# Editing an antibody Fv against a DUF6457 domain

The surface this antibody Fv covers is mostly helical, with loops at its edges. It mixes many acidic side chains with polar, basic and hydrophobic ones, and belongs to a DUF6457 domain-containing protein from Actinomycetes.

Target sequence: MSDEAKKMEIMGKWLDAVADELGLDATQYKANRDELLNLTAKIAHGPSRPGAPMTLFLIGLTSASSGEVSQAVTKIEELIERYEG

Starting heavy and light chains: VH: EVQLQESGPSLVKPSQTLSLTCSVTGDSRKYQGWSWIRKFPGNKLEYMGYIYKDGYTSYHPSLKSRISITRDTSKNQYYLQLNSVTTEDTATYYCASLSGSVWGAGTTVTVSS VL: DIVLTQSPATLSVTPGDSVSLSCRASQSVNNKLHWYQQKSHESPRLLIKYASTRVSGIPSRFSGSGSGTDFTLSINSVETEDFGMYFCQQSVMMPYTFGGGTKLEIK

In silico complex, binder last:
């Protein structure tokens, strides 16, 4: 198992435990996992490193479904492209 | 707007290093980074990797051991270096904005003895 | 790597026909699927981003639909300037990947 695959496995076990503790359906984080990880990198290396986790929190406040999360990710990616700071 | 122009040699010998330059002109302030993409004979496209304005890079795993993308922010230039090339690296090389909204014209590189 | 499979490989039509091009992903790419056109001796041109958003300046006869693994580019009433290659591309995770392309050609 590659180092990257091990990191993803460790993260999955942690997030499953978090979802269980919070009483959440883990299938939603899995459905959007890759696009959220990719967005995190774009925010951290573009407009704001500490802004990355807070942006994901804001996405969570506005989204009730996997489809709504994907649309919010798109809106943030488009904001990054026009943002000058 | 911005314009992208690739430059470099059109012929490289096997085992040598392929070095290309992407020159960015115009107002690039809103662009967060740049990508290198290549098109093989037979119309197959491969996303090679990218560089963000802070210098962070991400590479295609199959190229990771031999690719380097770097920059000179004072010249607004972005560089592709591909080591140990073989004839399978023969392709047209493009630079593009991360979103794919702007592309250079491309430069064809042949790897041949 | 996420494999994008485009079908058909070649689509032969008469100007005025309406067509649909398929792109299927080996795993979900959410809505992070984009469509490019590439004509002979030109660079790729972004047509549709995020599955369904037409890029500014792209004619309204182009539209995209789909999410997850199954995506369609539609061209209503093909015009002569539309002939060329069409590629789908995913940006959900590295390595970003392209489909093998669909060649749209005159019948």
């Amino acid at each position: 198992m590659s180092d990257e695959a091990k990191k993803m496995e460790i993260m999955g076990k942690w997030l499953d435990a978090v979802a269980d503790e919070l009483g959440l359906d883990a299938t939603q984080y899995k459905a959007n996992r890759d696009e959220l990880l990719n967005l995190t990198a774009k925010i951290a290396h573009g407009p704001s490193r500490p802004g990355a986790p807070m942006t994901l929190f804001l996405i969570g406040l506005t989204s009730a479904s996997s489809g709504e999360v994907s649309q919010a990710v798109t809106k943030i990616e488009e904001l990054i492209e026009r943002y000058e700071g | 707007e911005v314009q992208l122009q690739e430059s470099g040699p059109s012929l490289v010998k096997p085992s040598q290093t392929l070095s290309l330059t992407c020159s960015v002109t115009g107002d690039s302030r809103k662009y967060q980074g740049w990508s290198w993409i290549r098109k093989f004979p037979g119309n197959k496209l491969e996303y090679m990797g990218y560089i963000y304005k802070d210098g962070y890079t991400s590479y295609h795993p199959s190229l990771k051991s031999r690719i380097s993308i770097t920059r000179d922010t004072s010249k607004n230039q972005y560089y592709l270096q591909l080591n140990s090339v073989t004839t399978e690296d023969t392709a047209t090389y493009y630079c593009a904005s991360l979103s794919g909204s702007v592309w250079g014209a491309g430069t064809t590189v042949t790897v041949s003895s | 790597d996420i494999v994008l499979t485009q079908s058909p490989a070649t689509l032969s039509v008469t100007p005025g026909d309406s067509v649909s091009l398929s792109c299927r992903a080996s795993q979900s790419v959410n809505n992070k699927l984009h469509w490019y056109q590439q004509k002979s001796h030109e660079s790729p041109r972004l047509l549709i981003k995020y599955a369904s958003t037409r890029v500014s300046g792209i004619p309204s006869r182009f539209s995209g639909s789909g999410s997850g693994t199954d995506f369609t580019l539609s061209i209503n009433s093909v015009e002569t300037e539309d002939f060329g290659m069409y590629f789908c591309q995913q940006s959900v995770m590295m390595p970003y990947t392209f489909g093998g392309g669909t060649k749209l050609e005159i019948k």

Each candidate is built on the current lead, the best design so far, and compared with it. All structures and shifts in binding are computed predictions, with no measurement to confirm them. Antibody residues are labelled heavy or light and numbered sequentially along each chain.

## Heavy K30N and D54T, light N30H

These edits are predicted to diminish binding sharply. In the starting design, heavy K30 rests against target R82, heavy D54 hydrogen-bonds to target H45, and light N30 hydrogen-bonds to the backbone of target A31. The candidate has no reliable modelled placement, so the responsible edit cannot be identified. The starting design remains the current lead.

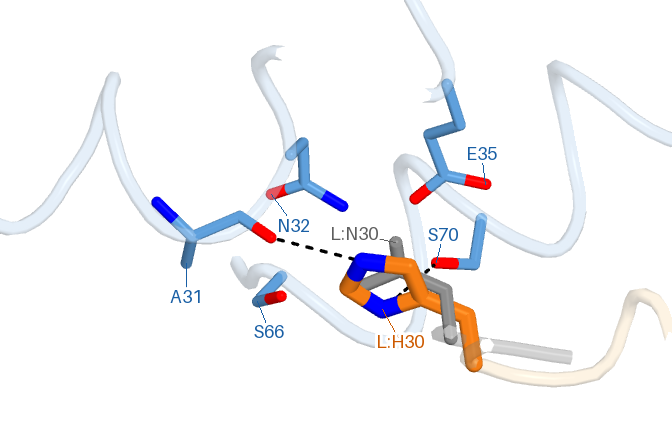
Light N30H near target A31, N32 and E35, with the old side chain gray, the new one orange and target residues blue. In every panel, a dashed line is a polar contact in that particular model; the text follows the consensus of the predictions, so the two can differ.

## Light K32T and V92R

This candidate is predicted to bind far worse and is dropped. In CDR-L1, light K32 forms a salt bridge with target E35, touches V73, and hydrogen-bonds to T74 and the S70 backbone. Threonine lacks its reach and charge. Arginine at light 92 might seem suited to target D34 and E35, but no dependable complex emerges.

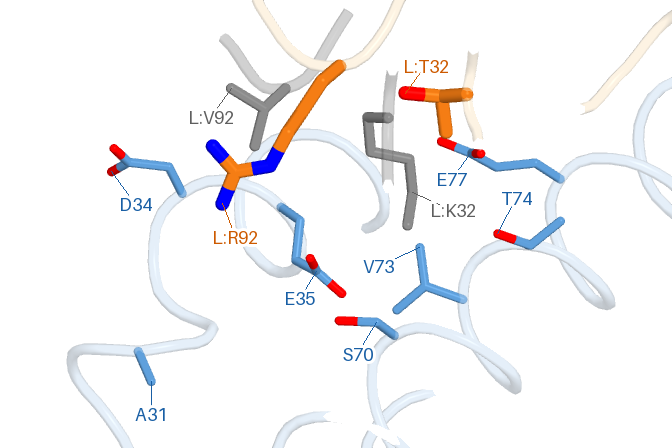
Light K32T and V92R with target D34, E35, S70, V73 and T74.

## Heavy Y56K, light N30S and Y50K

By the model, this combination is much less likely to bind, so the current lead stands. Heavy Y56 lies against target H45, while light Y50 covers target T74, E77 and E78. Lysines give up those broad aromatic faces, and serine shortens light 30. Any benefit from positive charge near the glutamates is invisible, since the docking is uncertain.

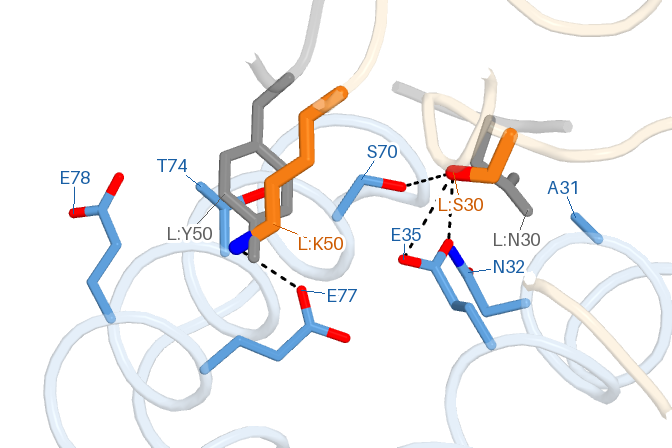
Light Y50K and N30S with target A31, E35, T74, E77 and E78.

## Light N31Y and M93K

A large loss of binding is predicted, and neither edit is kept. Light N31 sits against target S70 and hydrogen-bonds to T74, a spot tyrosine may crowd. Light M93 touches target D34, where lysine could in principle pair, but the model finds no convincing arrangement.

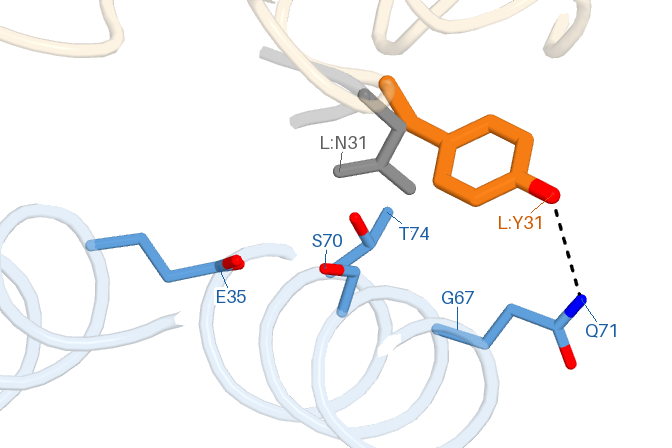
Light N31Y beside target S70, Q71 and T74.

## Heavy D54Y and S99T

The pair is predicted to bind much worse and is set aside. Tyrosine replaces the small carboxylate that bonds to target H45. Threonine retains the hydroxyl that heavy S99 offers target E81 from CDR-H3, but adds a branch. Either could disturb a close polar fit, though the new contacts are unresolved.

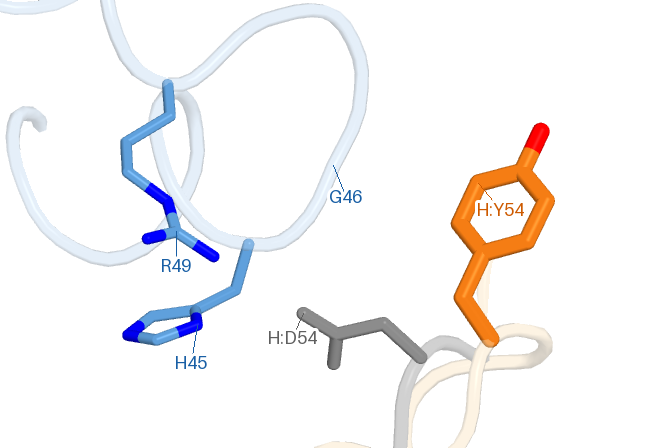
Heavy D54Y near target H45, G46 and R49.

## Heavy S101D, light M93A

These edits are predicted to diminish binding greatly, leaving the current lead unchanged. Heavy S101 has no persistent target contact, but aspartate brings negative charge to a loop facing target E81. Alanine removes most of the light-chain side chain that meets target D34. Both costs are inferred, as the candidate cannot be placed with confidence.

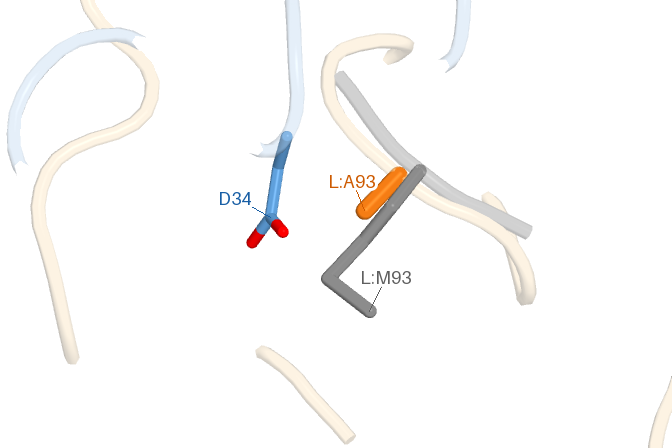
Light M93A opposite target D34.

## Heavy D54Q, light Y50G

This candidate is far less likely to bind, by the model, and is discarded. Glycine removes the CDR-L2 ring that covers the target helix, along with its hydrogen bond to target E77. Glutamine lengthens and neutralizes heavy 54 beside target H45. No trustworthy binding geometry results.

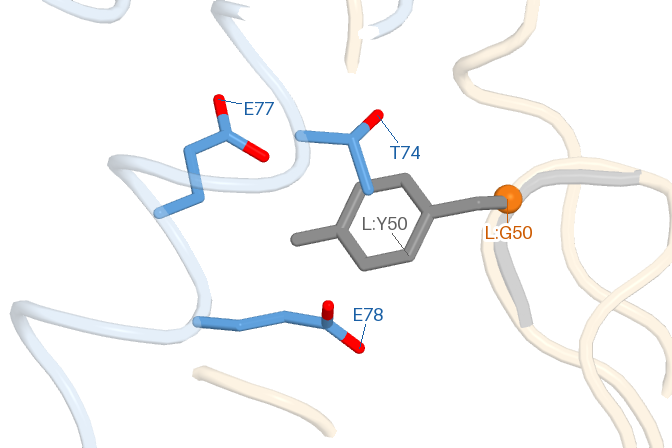
Light Y50G, laid onto the earlier design's pose, with target T74, E77 and E78.

## Light N31P and K32I

Predicted binding falls steeply, so both edits are dropped. Neither new side chain can reproduce the hydrogen bonds to target T74, and isoleucine cannot pair with target E35. Proline may also distort CDR-L1, although the modelled complex is too uncertain to tell.

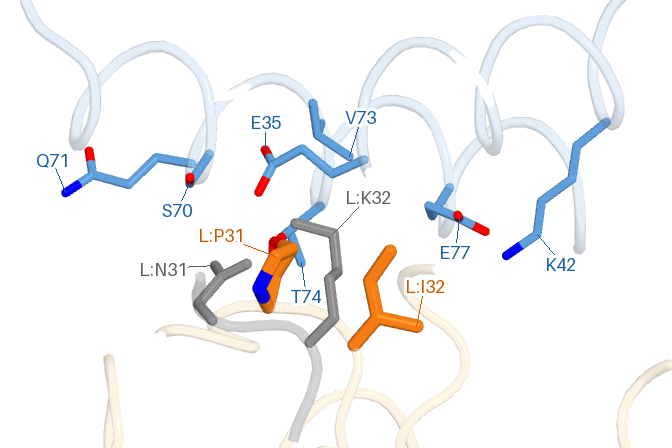
Light N31P and K32I with target E35, S70, V73 and T74.

## Light N31P and Y50M

This pair is predicted to bind far worse and is not kept. Methionine preserves some bulk at light 50 but lacks a hydroxyl for target E77, while proline gives up the bond to target T74. The model cannot settle on a placement, and the shared proline is not tested alone.

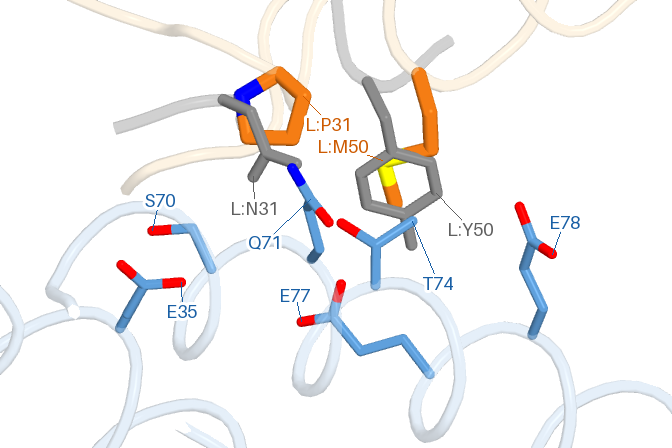
Light N31P and Y50M with target S70, T74, E77 and E78.

## Heavy Y52V, light M93L

The model makes this candidate much less likely to bind, and the current lead holds. In CDR-H2, heavy Y52 spans target K42 and H45, which valine is probably too short to do. Leucine is a milder change beside target D34, but without a credible complex it cannot be cleared.

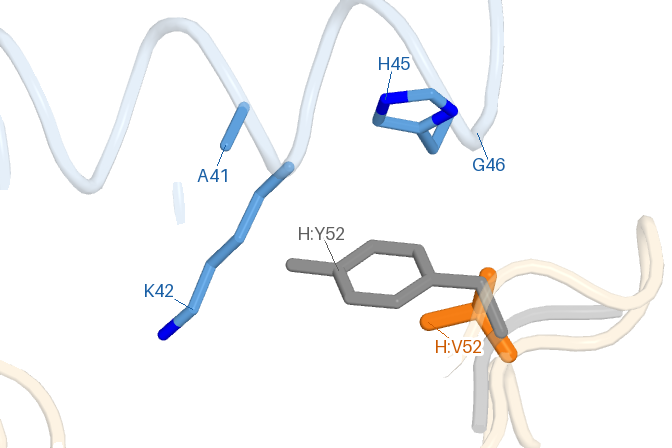
Heavy Y52V near target A41, K42 and H45.

## Heavy D54E, light N30L

These edits are predicted to diminish binding severely and are discarded. Glutamate keeps the charge near target H45 but extends it farther. Leucine resembles asparagine in size, yet its side chain cannot bond to the backbone of target A31. Precise polar geometry may matter, though the candidate's orientation is undetermined.

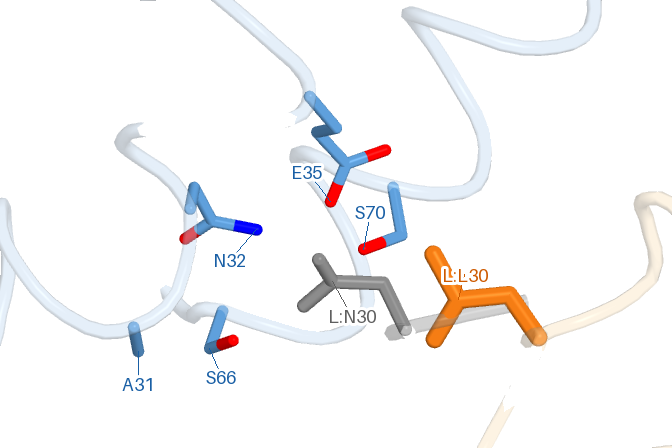
Light N30L near target A31, N32 and E35.

## Heavy Q32Y and Y52F

Together these edits are predicted to boost binding, and the candidate becomes the current lead. In CDR-H1, heavy Q32 touches target I80 and bonds to its backbone. Tyrosine instead lies across target G46, P47 and I80 and hydrogen-bonds to the Y83 backbone. A flat ring plausibly suits this largely nonpolar patch.

Heavy F52 keeps the contacts with target K42 and H45 and adds A41, suggesting that the old hydroxyl is dispensable. The credit belongs to the pair.

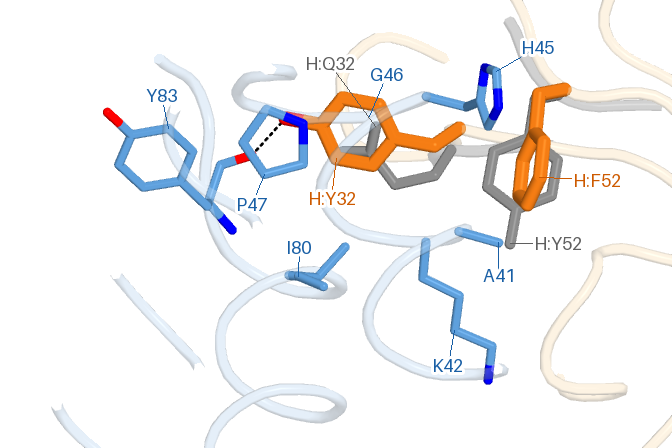
Heavy Q32Y and Y52F with target A41, K42, H45, G46, P47, I80 and Y83.

## Heavy K30G, light V92F and Y96D

This candidate is predicted to bind better, and all its edits pass into the current lead. In CDR-L3, light F92 keeps valine's contacts with target D34 and E35 and adds a hydrogen bond from its own backbone to N38. Light D96 gives up tyrosine's bond to target N38. Heavy K30 only grazes the target by now, and glycine has no lasting contact.

Elsewhere, heavy R29 gains a hydrogen bond to the backbone of target E81, and heavy S101 gains one to that same glutamate. Light N30 trades packing against target E35 for a hydrogen bond, while heavy F52 leaves target A41. The gain may partly reflect loops resettling.

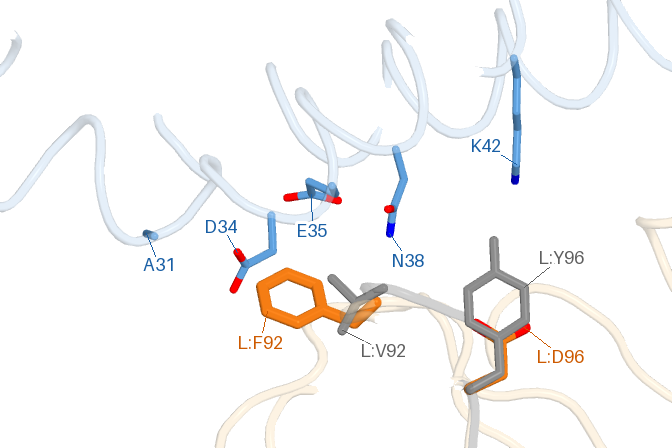
Light V92F and Y96D with target D34, E35, N38 and K42.

## Light K49R and F92G

A large drop in binding is predicted, so the current lead stays. Arginine at light 49, a framework position, preserves the salt bridge with target E78. Glycine at light 92, however, merely brushes target D34, E35 and N38, and light N31 and K32 lose their hydrogen bonds to target S70. The missing bulk may loosen neighboring CDR-L1, though arginine could contribute.

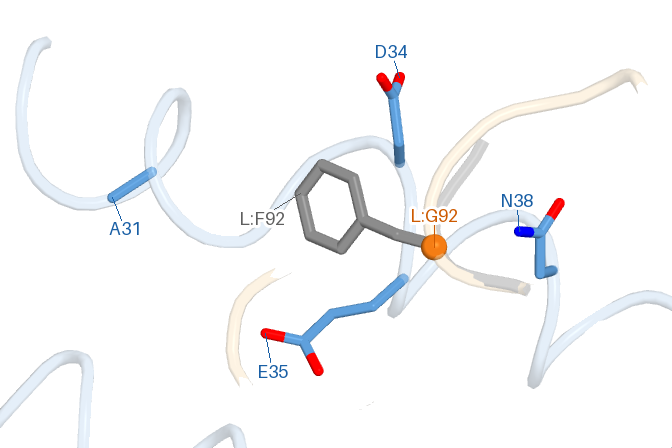
Light F92G opposite target D34, E35 and N38.

## Light K32N and K49R

By the model, this candidate is far less likely to bind, and it is dropped. Light N32 holds only a hydrogen bond to target E35, losing the salt bridge and the contacts with S70, V73 and T74. Light R49 now touches target E78 without a salt bridge. Light Y50 slips off target E78, and light M93 off target D34. Lysine's reach between helices seems important, although the edits are not separated.

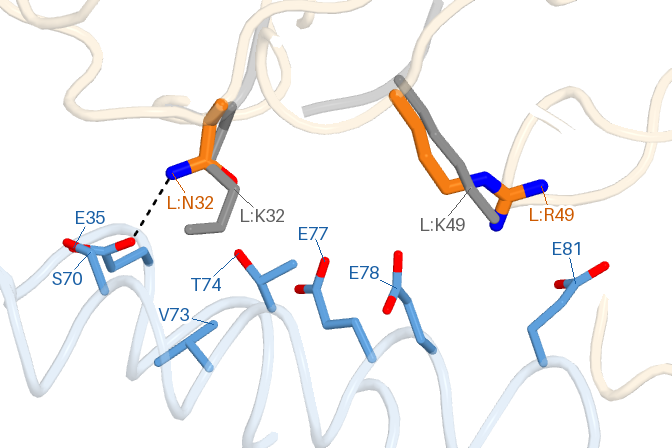
Light K32N and K49R with target E35, S70, V73, T74 and E78.

## Heavy Y32Q, light F92V

Restoring these starting residues is predicted to diminish binding greatly, so the current lead is retained. Heavy Q32 touches target G46 and I80 but misses P47. Light V92 keeps target E35 but loses D34 and the backbone bond to N38. CDR-L1 also sheds hydrogen bonds to target S70. Small packing gains elsewhere evidently do not compensate, suggesting that bulk matters at one or both positions.

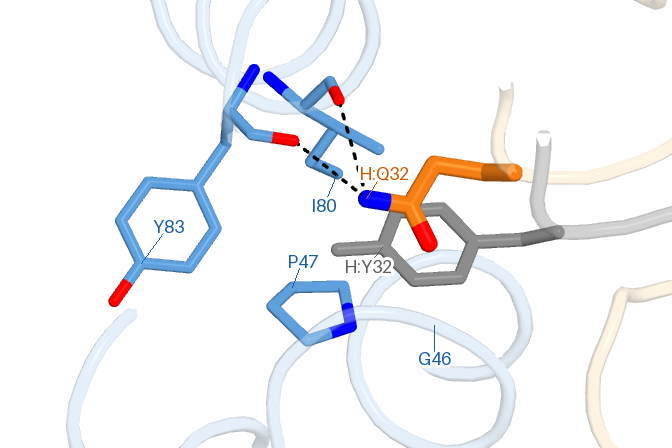
Heavy Y32Q with target G46, P47, I80 and Y83.

## Light N31D and F92I

This pair is predicted to boost binding and becomes the current lead. Light I92 still lies against target D34 and E35, so a ring appears unnecessary, although the backbone bond to N38 disappears. Light D31 keeps the hydrogen bond to target T74, loses the one to S70, and sits near the similarly charged E35. Light N30 gains a bond to target S70 as light K32 loses one. These contacts do not readily explain the improvement.

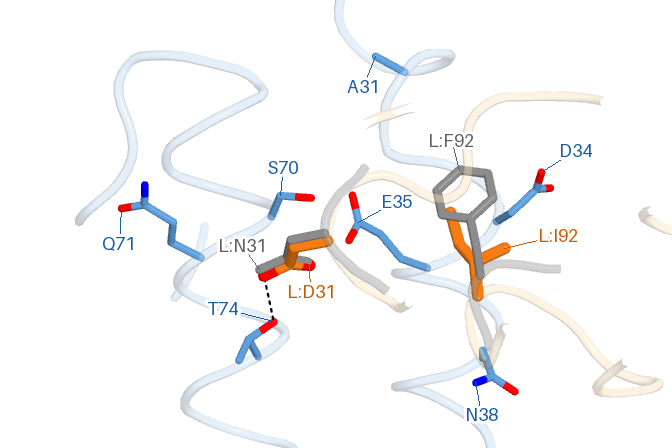
Light N31D and F92I with target D34, E35, N38, S70 and T74.

## Heavy Y32H and Y56L, light D31T

The candidate is predicted to bind much worse and is not kept. Heavy H32 still covers target G46, P47 and I80 and adds a bond to the I80 backbone, while heavy L56 still meets target H45. The visible losses lie in the light chain: T31 only skims target S70 and T74, and N30 loses its bonds to target S70 and the A31 backbone. A weakened CDR-L1 is a plausible cause, but the heavy edits may share responsibility.

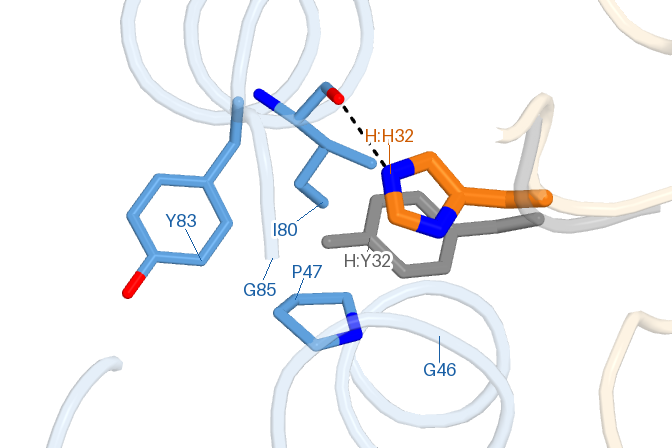
Heavy Y32H with target G46, P47, I80 and Y83.

## The resulting design

The best design overall carries heavy K30G, Q32Y and Y52F with light N31D, V92I and Y96D. It is predicted to bind far better than the start, and its interface is modelled with confidence.

Final heavy and light chains: VH: EVQLQESGPSLVKPSQTLSLTCSVTGDSRGYYGWSWIRKFPGNKLEYMGYIFKDGYTSYHPSLKSRISITRDTSKNQYYLQLNSVTTEDTATYYCASLSGSVWGAGTTVTVSS VL: DIVLTQSPATLSVTPGDSVSLSCRASQSVNDKLHWYQQKSHESPRLLIKYASTRVSGIPSRFSGSGSGTDFTLSINSVETEDFGMYFCQQSIMMPDTFGGGTKLEIK

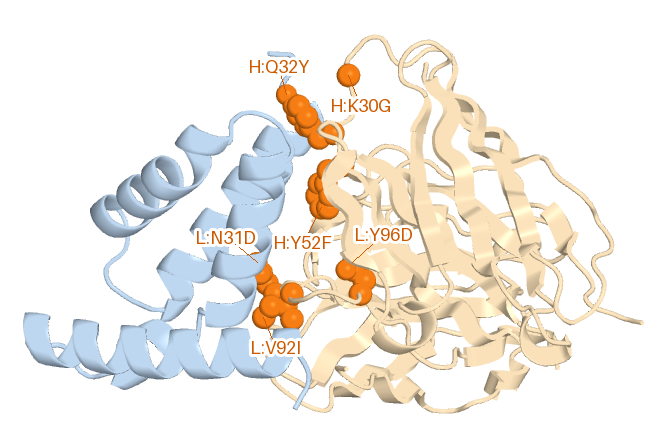
The final complex, with the target pale blue, the binder pale orange and side chains that differ from the start as orange spheres.

## What the predictions favor against this target

Because every candidate combines edits, preferences at single positions are inferences.

On the heavy chain, the predictions favor tyrosine at 32 over target G46, P47 and I80, with aromatic residues at 52 and 56 against target H45. Heavy D54 suits the space beside target H45 and, in the final design, forms a salt bridge with R49. Small hydroxyl side chains at heavy 99 and 101 bond to target E81, whose backbone engages heavy R29.

On the light chain, they favor K32 reaching from target E35 to S70 and T74, supported by N30 and by aspartate or asparagine at 31. Light K49 pairs with target E78, and light Y50 covers the same helix while bonding to E77. Light 92 appears to need a hydrophobic side chain larger than valine against target D34 and E35, flanked by M93 and by the backbone of S91, which bonds to target N38.

The predictions argue against shortening light K32, removing the rings at light 50 or heavy 52, or replacing heavy D54, light N30 or light M93. They also disfavor putting glycine at light 92 or proline at light 31. Simply adding positive charge opposite this acidic surface is not favored either: every candidate that does so is predicted to bind far worse, while fitted packing and well-placed hydrogen bonds mark the better designs.